The target is a putative gamma-glutamylcyclotransferase from Actinomycetes.

Target sequence: MDALAGDDRPPGPADPAGATRCEPDGLFVYGTLRFPEVLQALLGRVPELEPARAVGWRVKALPGVVYPGLVADPGGVADGLLMTGLSEAERRLLDAYEGESYEPRRMALDDGRRAWTYVWKGRTEPDDWNPARFAERDLPAYLDQWRP

Starting minibinder sequence: MEEAYEEFLELAREEPYSLEDLLKYPARFIVVLGRILRKLKKKTGSEEIVKRVFEYFYENVGEFGERAEKVFKSWGSPEELFERALNFPSGAA

The predicted pose of the binder on its target:
Amino acid sequence: MDALAGDDRPPGPADPAGATRCEPDGLFVYGTLRFPEVLQALLGRVPELEPARAVGWRVKALPGVVYPGLVADPGGVADGLLMTGLSEAERRLLDAYEGESYEPRRMALDDGRRAWTYVWKGRTEPDDWNPARFAERDLPAYLDQWRP
Amino acid sequence: MEEAYEEFLELAREEPYSLEDLLKYPARFIVVLGRILRKLKKKTGSEEIVKRVFEYFYENVGEFGERAEKVFKSWGSPEELFERALNFPSGAA
């Protein structure tokens, strides 16, 4: 395993004495999905979100678009949120929202928790993506693309 | 084209949201529609066929109810909705 984020194996089965499975891992979000306005528009609700951080990753600006991509970077840190409590249908919707340019992968957060995330497959800009700048400059127009 | 439209409908039935649910949330509908259209494009190999299938769906959406037709057509022209759905920018986690 290189310096990529953590263990990518699924959670193990319950102990032999019981049939209990752990809940599925949460979803680490770092870009447009970190914003309640986007979640409200897609899901009709805002799932539980809490601050989260992943070492060995970086959130990069992408050529020609306002949204970011997560890539492996041994010296990097990705700040984001851990989203929990998604239904299977909601998870499928977010997979569709991300499309084919992102690959779902399991990762480890800096506090030892495991999570799913969406890893960017394409080219990136040299610059890191700035969520505060996106919120101030791009988010209103980004949301407008969904209005009737 | 009739076969492609039936495939479109089958792909739509595989989605876990009712039409009523999708009409309530335009962003959700555009994302789900985009997934269906891209799958259809893969199966047919032709964006032109996919466009014609969508145009037929748009023109006949009233068969799914008067409310569905009123709401859906208020969102834009068939050309605008097709482009929006097929080319919806990935919003990255």
């Amino acid at each position: 395993m290189d310096a990529l984020a953590g263990d990518d194996r699924p959670p193990g089965p319950a102990d032999p004495a019981g049939a209990t499975r752990c809940e599925p891992d949460g979803l680490f979000v770092y870009g447009t999905l970190r914003f309640p306005e986007v979640l409200q528009a897609l899901l009709g609700r805002v799932p539980e979100l809490e601050p989260a951080r992943a070492v060995g990753w970086r959130v990069k600006a992408l050529p020609g678009v306002v949204y970011p991509g997560l890539v492996a970077d041994p010296g990097g840190v990705a700040d984001g949120l851990l989203m929990t409590g998604l239904s299977e249908a909601e998870r499928r919707l977010l997979d569709a929202y991300e499309g084919e340019s992102y690959e779902p992968r399991r990762m480890a957060l800096d506090d030892g928790r495991r999570a799913w995330t969406y890893v960017w497959k394409g080219r990136t800009e040299p610059d890191d993506w700035n969520p505060a700048r996106f919120a101030e400059r791009d988010l209103p127009a980004y949301l407008d693309q969904w209005r009737p | 084209m009739e076969e492609a439209y039936e495939e479109f409908l089958e792909l739509a039935r595989e989605e876990p949201y009712s039409l009523e649910d999708l009409l309530k949330y335009p962003a959700r509908f555009i994302v789900v529609l985009g997934r269906i259209l891209r799958k259809l494009k893969k199966k047919t190999g032709s964006e032109e066929i996919v466009k014609r299938v969508f145009e037929y769906f748009y023109e006949n959406v009233g068969e799914f109810g008067e409310r569905a037709e009123k709401v859906f057509k208020s969102w834009g022209s068939p050309e605008e909705l097709f482009e929006r759905a097929l080319n919806f920018p990935s919003g990255a986690a």

Every structure and binding outcome described here is predicted by computation, and none has been measured.

## Variant 1: Gly91Ile

The binder substitution Gly91Ile is predicted to bind worse than the starting design, which remains the current lead. Gly91, in the binder's C-terminal tail, hydrogen-bonds through its backbone to target Thr32. Isoleucine bonds to the backbone of target Tyr97 instead and lies against Thr32, Tyr67, Tyr97 and Tyr142, while binder Phe88 loses Tyr97. The added bulk probably shifts the tail at a net cost.

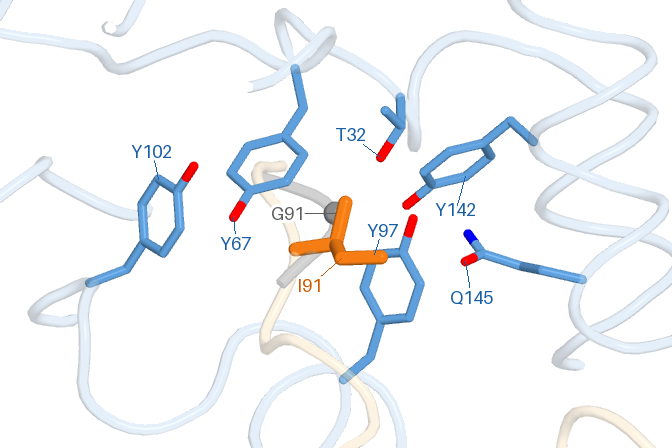
Gly91Ile, with the old residue gray, the new one orange, and target residues including Thr32, Tyr67, Tyr97 and Tyr142 blue. Dashes in these pictures mark polar contacts in a single prediction; the text counts only contacts that most of the models share.

## Variant 2: Lys42Met/Arg84Glu/Ala93Met

Lys42Met/Arg84Glu/Ala93Met is predicted to bind worse. In the current lead, Lys42 grazes target Glu100, Arg84 grazes target Gln145 and Arg147, and the terminal Ala93 hydrogen-bonds to target Tyr30, Gly31 and Glu98. The variant cannot be placed reliably on the target, so altered charge and a crowded terminus both remain possible causes.

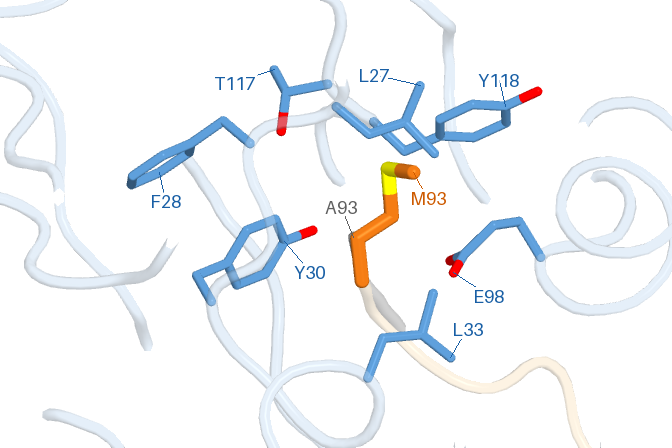
Ala93Met among target residues including Tyr30, Glu98 and Tyr118.

## Variant 3: Arg84Asn

With Arg84Asn alone, the design is predicted to bind worse. Arg84, in binder helix 6, only brushes target Gln145 and Arg147, yet the variant has no dependable binding mode. Arginine's reach or charge may matter, though such faint contacts explain little.

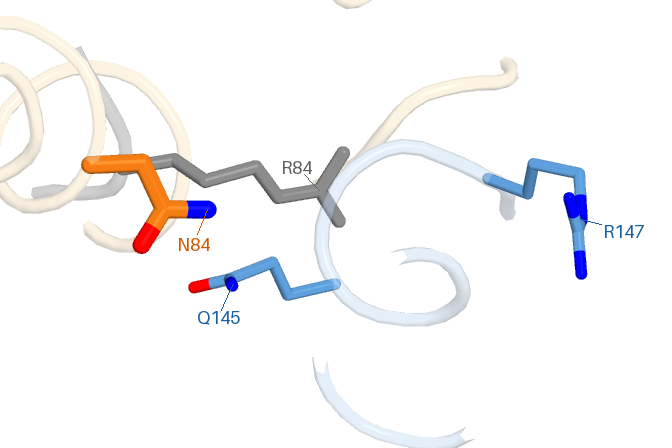
Arg84Asn with target Gln145 and Arg147.

## Variant 4: Tyr17Phe

Tyr17Phe is predicted to bind about as well as the current lead and is not kept. This binder loop residue loses its hydrogen bond to the backbone of target Ala89, but the ring still rests on Ala89 and now meets Leu93. Binder Pro16 and Arg84 gain contacts with target Arg92 and Arg147, respectively. The hydroxyl appears dispensable.

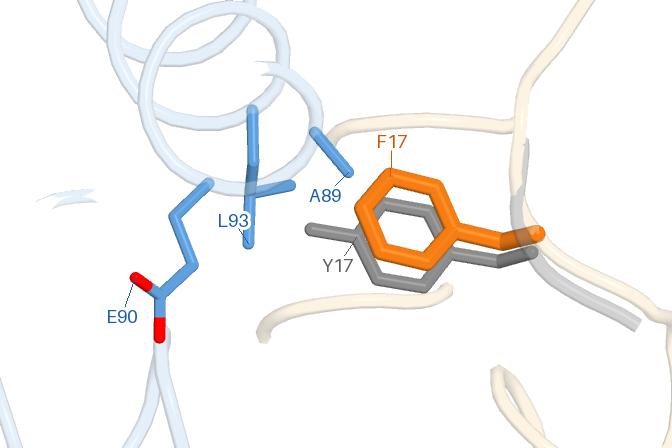
Tyr17Phe beside target Ala89, Glu90 and Leu93.

## Variant 5: Tyr17His/Phe88Ser/Gly91Phe

The combination Tyr17His/Phe88Ser/Gly91Phe is predicted to bind far worse, and its placement is uncertain. Serine removes the ring that covers target Tyr97 and Trp146, phenylalanine adds bulk near target Thr32, and histidine changes the ring beside target Ala89. Their separate effects are unknown.

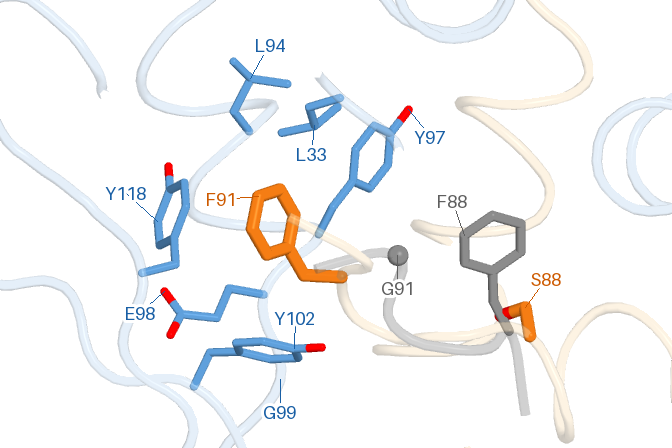
Gly91Phe and Phe88Ser with target residues including Tyr97, Glu98 and Tyr102.

## Variant 6: Glu14Val

Glu14Val leaves predicted binding essentially unchanged, so the current lead stands. Neither residue keeps steady contact with the target from this position in binder helix 1, which may explain the tolerance. Binder Pro16 gains contact with target Arg92 without evident benefit.

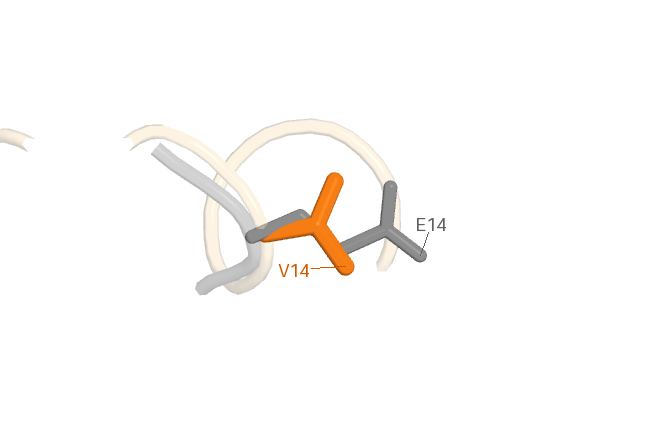
Glu14Val, with no target residue near enough to draw.

## Variant 7: Tyr25Phe

Tyr25Phe is predicted to bind much the same and is not carried forward. Both rings sit against target Gly44 from a binder loop, suggesting that this contact does not need the hydroxyl.

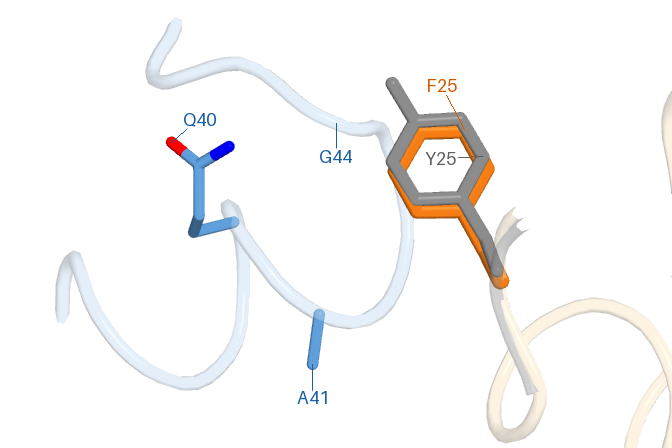
Tyr25Phe near target Gln40, Ala41 and Gly44.

## Variant 8: Arg38Lys

Arg38Lys makes no appreciable difference to predicted binding and is set aside. Arg38, in binder helix 3, only skims target Ala96. Lysine makes no lasting contact but preserves the charge, so little seems to be lost.

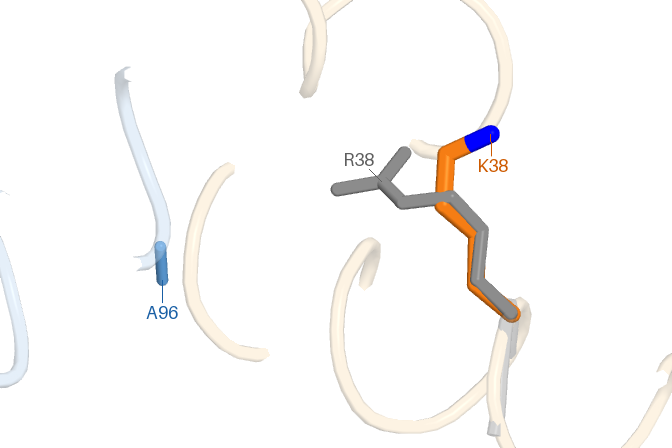
Arg38Lys with target Ala96.

## Variant 9: Tyr17Val

The Tyr17Val variant is predicted to bind worse. Tyrosine lies on target Ala89, whereas the valine variant yields no trustworthy complex. Since phenylalanine is tolerated here, the likely problem is a short, branched side chain that cannot replace the ring's surface.

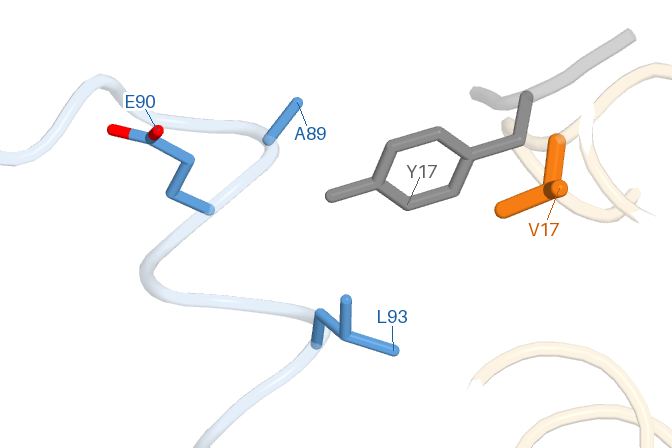
Tyr17Val beside target Ala89, Glu90 and Leu93.

## Variant 10: Ala27His/Trp75Ile/Gly91Ile

Ala27His/Trp75Ile/Gly91Ile is predicted to bind far worse, with no reliable placement. In the current lead, Ala27 fits against target Ala41 and Trp146, and Trp75 against target Pro148. Gly91Ile is unfavorable alone, and crowding at binder position 27 or the lost ring at 75 may add to the penalty.

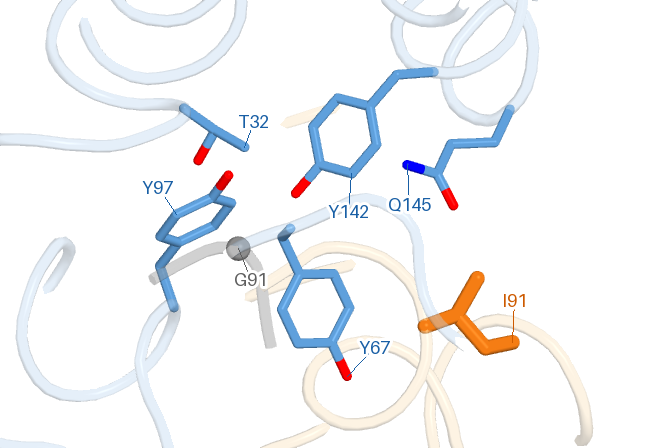
Gly91Ile, with the variant laid onto the earlier design's pose, near target Thr32, Tyr67, Tyr97, Tyr142 and Gln145.

## Variant 11: Leu19Phe/Tyr25Asn/Pro26Arg

Leu19Phe/Tyr25Asn/Pro26Arg is predicted to bind far better and becomes the current lead. Asn25 trades tyrosine's contact with target Gly44 for a hydrogen bond to the backbone of target Ala41. Arg26, in binder helix 3, keeps proline's contact with target Pro148, adds Arg147 and hydrogen-bonds to the Trp146 backbone. Binder position 19 has no steady contact before or after.

Both new polar side chains suit exposed backbone carbonyls, a plausible source of the gain, although no substitution is tested alone. Elsewhere, binder Pro16 gains target Arg92, while binder Ala27 loses target Ala41, and binder Tyr17 and Arg28 lose hydrogen bonds to target Ala89 and Leu42, respectively.

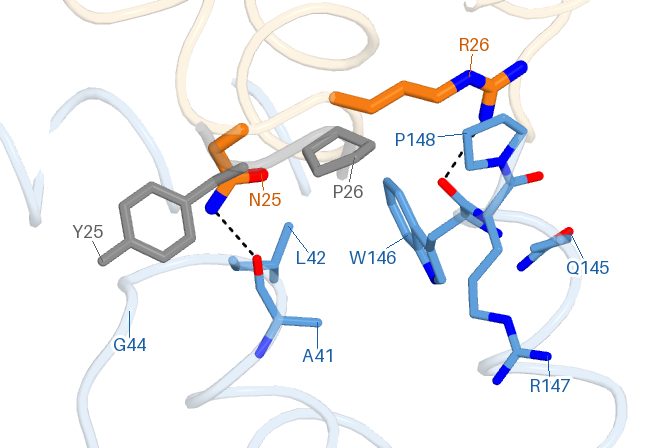
Pro26Arg and Tyr25Asn with target residues including Ala41, Trp146, Arg147 and Pro148.

## Variant 12: Tyr17Val/Lys42Ile/Arg84Glu

Against the new lead, Tyr17Val/Lys42Ile/Arg84Glu is predicted to bind far worse. In that lead, Tyr17 rests on target Ala89 and Leu93, Lys42 forms a salt bridge with target Glu100, and Arg84 hydrogen-bonds to the backbone of target Gln145. The replacements probably cannot sustain these interactions, but the variant's geometry is unresolved.

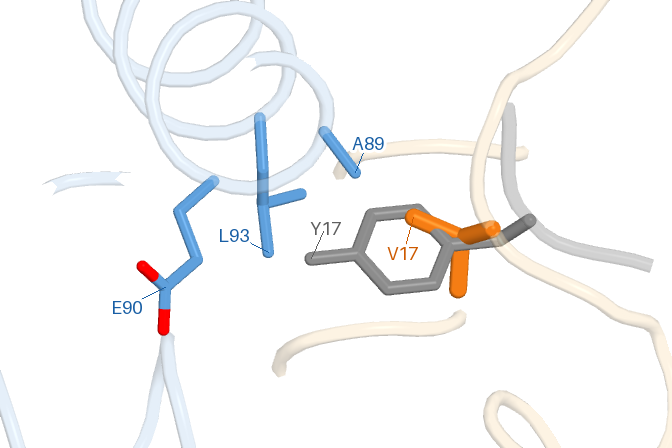
Tyr17Val near target Ala89, Glu90 and Leu93.

## Variant 13: Arg28Leu/Lys42Leu/Ser90Lys

With Arg28Leu/Lys42Leu/Ser90Lys, the design is predicted to bind far worse and finds no convincing position. Leucine can reproduce neither Arg28's hydrogen bond to the target Leu43 backbone nor Lys42's salt bridge with target Glu100. Lysine may also disrupt Ser90's hydrogen bond to target Ser101. Any of these could contribute.

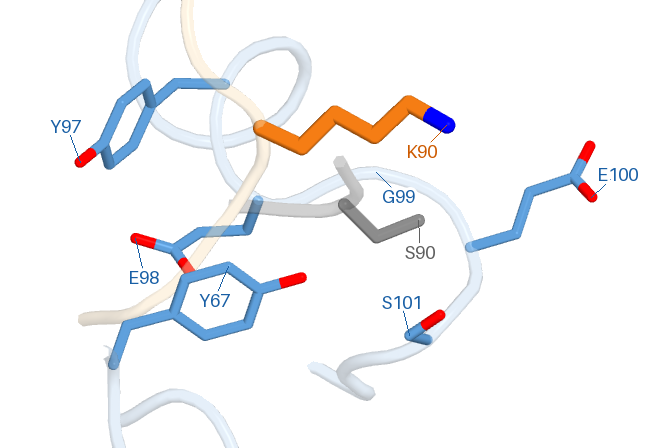
Ser90Lys with target residues including Glu98, Glu100 and Ser101.

## Variant 14: Gly91Ile

Made in the current lead, Gly91Ile is predicted to bind worse. Here glycine forms backbone hydrogen bonds with target Tyr97 and Glu98. Isoleucine exchanges them for contact with target Gln145, and binder Ala93 no longer rests on target Tyr30, again suggesting a displaced tail.

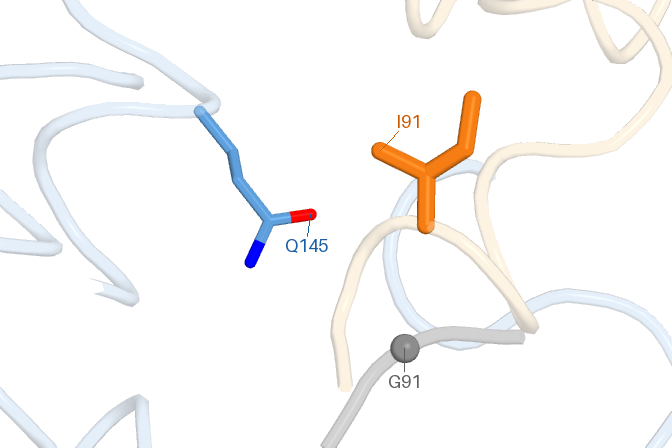
Gly91Ile beside target Gln145, with the old binder laid onto the new pose.

## Variant 15: Arg28Lys

Arg28Lys is predicted to bind worse. Lysine retains the charge and the contact with target Leu93 from binder helix 3, but loses the hydrogen bond to the target Leu43 backbone. New hydrogen bonds from binder Tyr17 and Asn25 do not compensate. Arginine's longer reach and guanidinium group probably matter beyond charge alone.

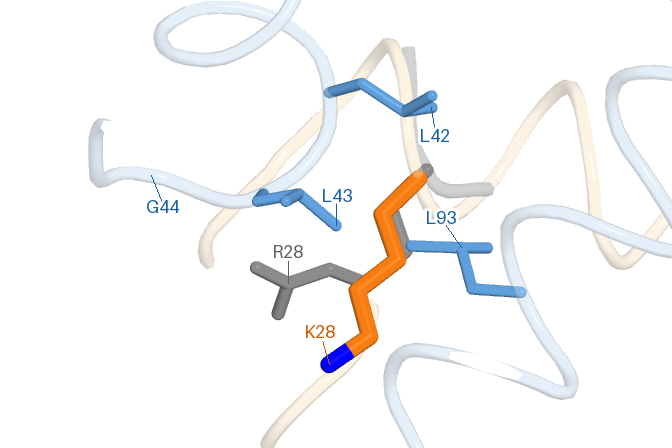
Arg28Lys with target Leu42, Leu43, Gly44 and Leu93.

## Variant 16: Leu9Phe

The Leu9Phe variant is predicted to bind better and takes over as the current lead. Neither residue, in binder helix 1, contacts the target steadily, though binder Arg84 now also lies against target Gln145. An effect on the binder's own fold is possible, but the contacts do not establish a cause.

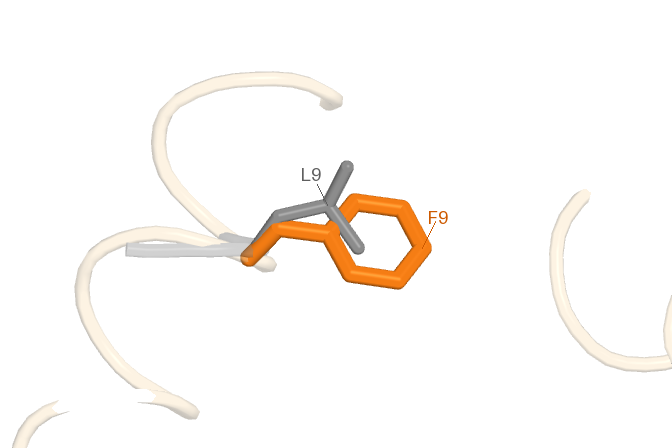
Leu9Phe, with no target residue close enough to show.

## Variant 17: Gly91Ile

Added to this lead, Gly91Ile is predicted to bind worse. Glycine now only brushes target Tyr67, Glu98 and Tyr102, whereas isoleucine settles against Thr32, Tyr67, Tyr97 and Tyr142. These contacts do not explain the loss, which may reflect backbone conformations that glycine adopts more easily.

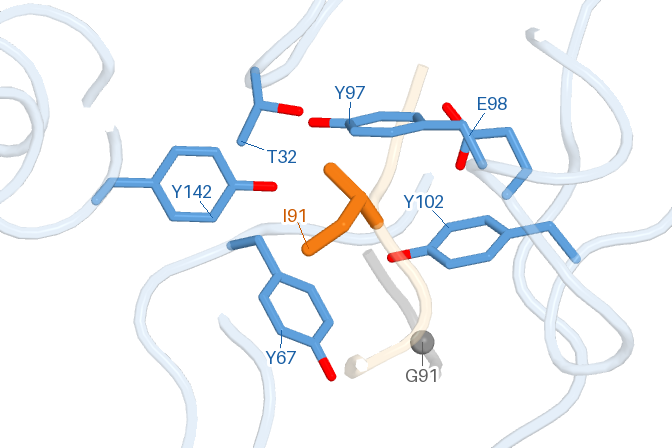
Gly91Ile among target residues including Thr32, Tyr67, Tyr97 and Tyr142, with the old binder laid onto the new pose.

## What the predictions favor

The best design carries Leu9Phe/Leu19Phe/Tyr25Asn/Pro26Arg and is predicted to bind far better than the start, with a confidently modelled interface.

Final sequence: MEEAYEEFFELAREEPYSFEDLLKNRARFIVVLGRILRKLKKKTGSEEIVKRVFEYFYENVGEFGERAEKVFKSWGSPEELFERALNFPSGAA

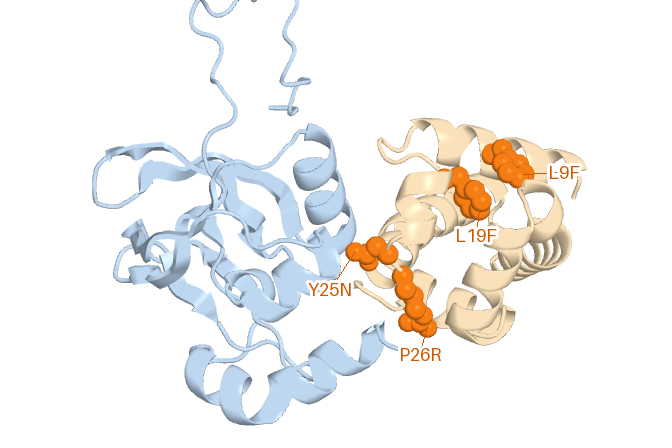
The final complex, with the target pale blue, the binder pale orange and the side chains that differ from the start as orange spheres.

The predictions favor a binder whose side chains hydrogen-bond to this target's exposed backbone: binder Asn25 to target Ala41, Arg26 to Trp146, Arg28 to Leu43, and Arg84 to Gln145. Single substitutions support arginine at 28 and 84, while Asn25 and Arg26 are supported only together with Phe19. Away from the interface, phenylalanine is favored at 9.

Nonpolar contacts accompany these bonds. Binder position 17 favors a tyrosine or phenylalanine ring over target Ala89 and Leu93. Binder Ala27, Val31 and Phe88 cover a patch that includes target Leu93, Tyr97 and Trp146, and binder Lys42 pairs with target Glu100, although none of these is tested alone. The tail favors glycine at 91 and ends with Ala93 held against target Tyr30, Thr32 and Glu98.

The predictions argue against bulk at binder position 91, valine at 17, and shorter replacements for Arg28 or Arg84, even when, as with lysine at 28, the charge is preserved.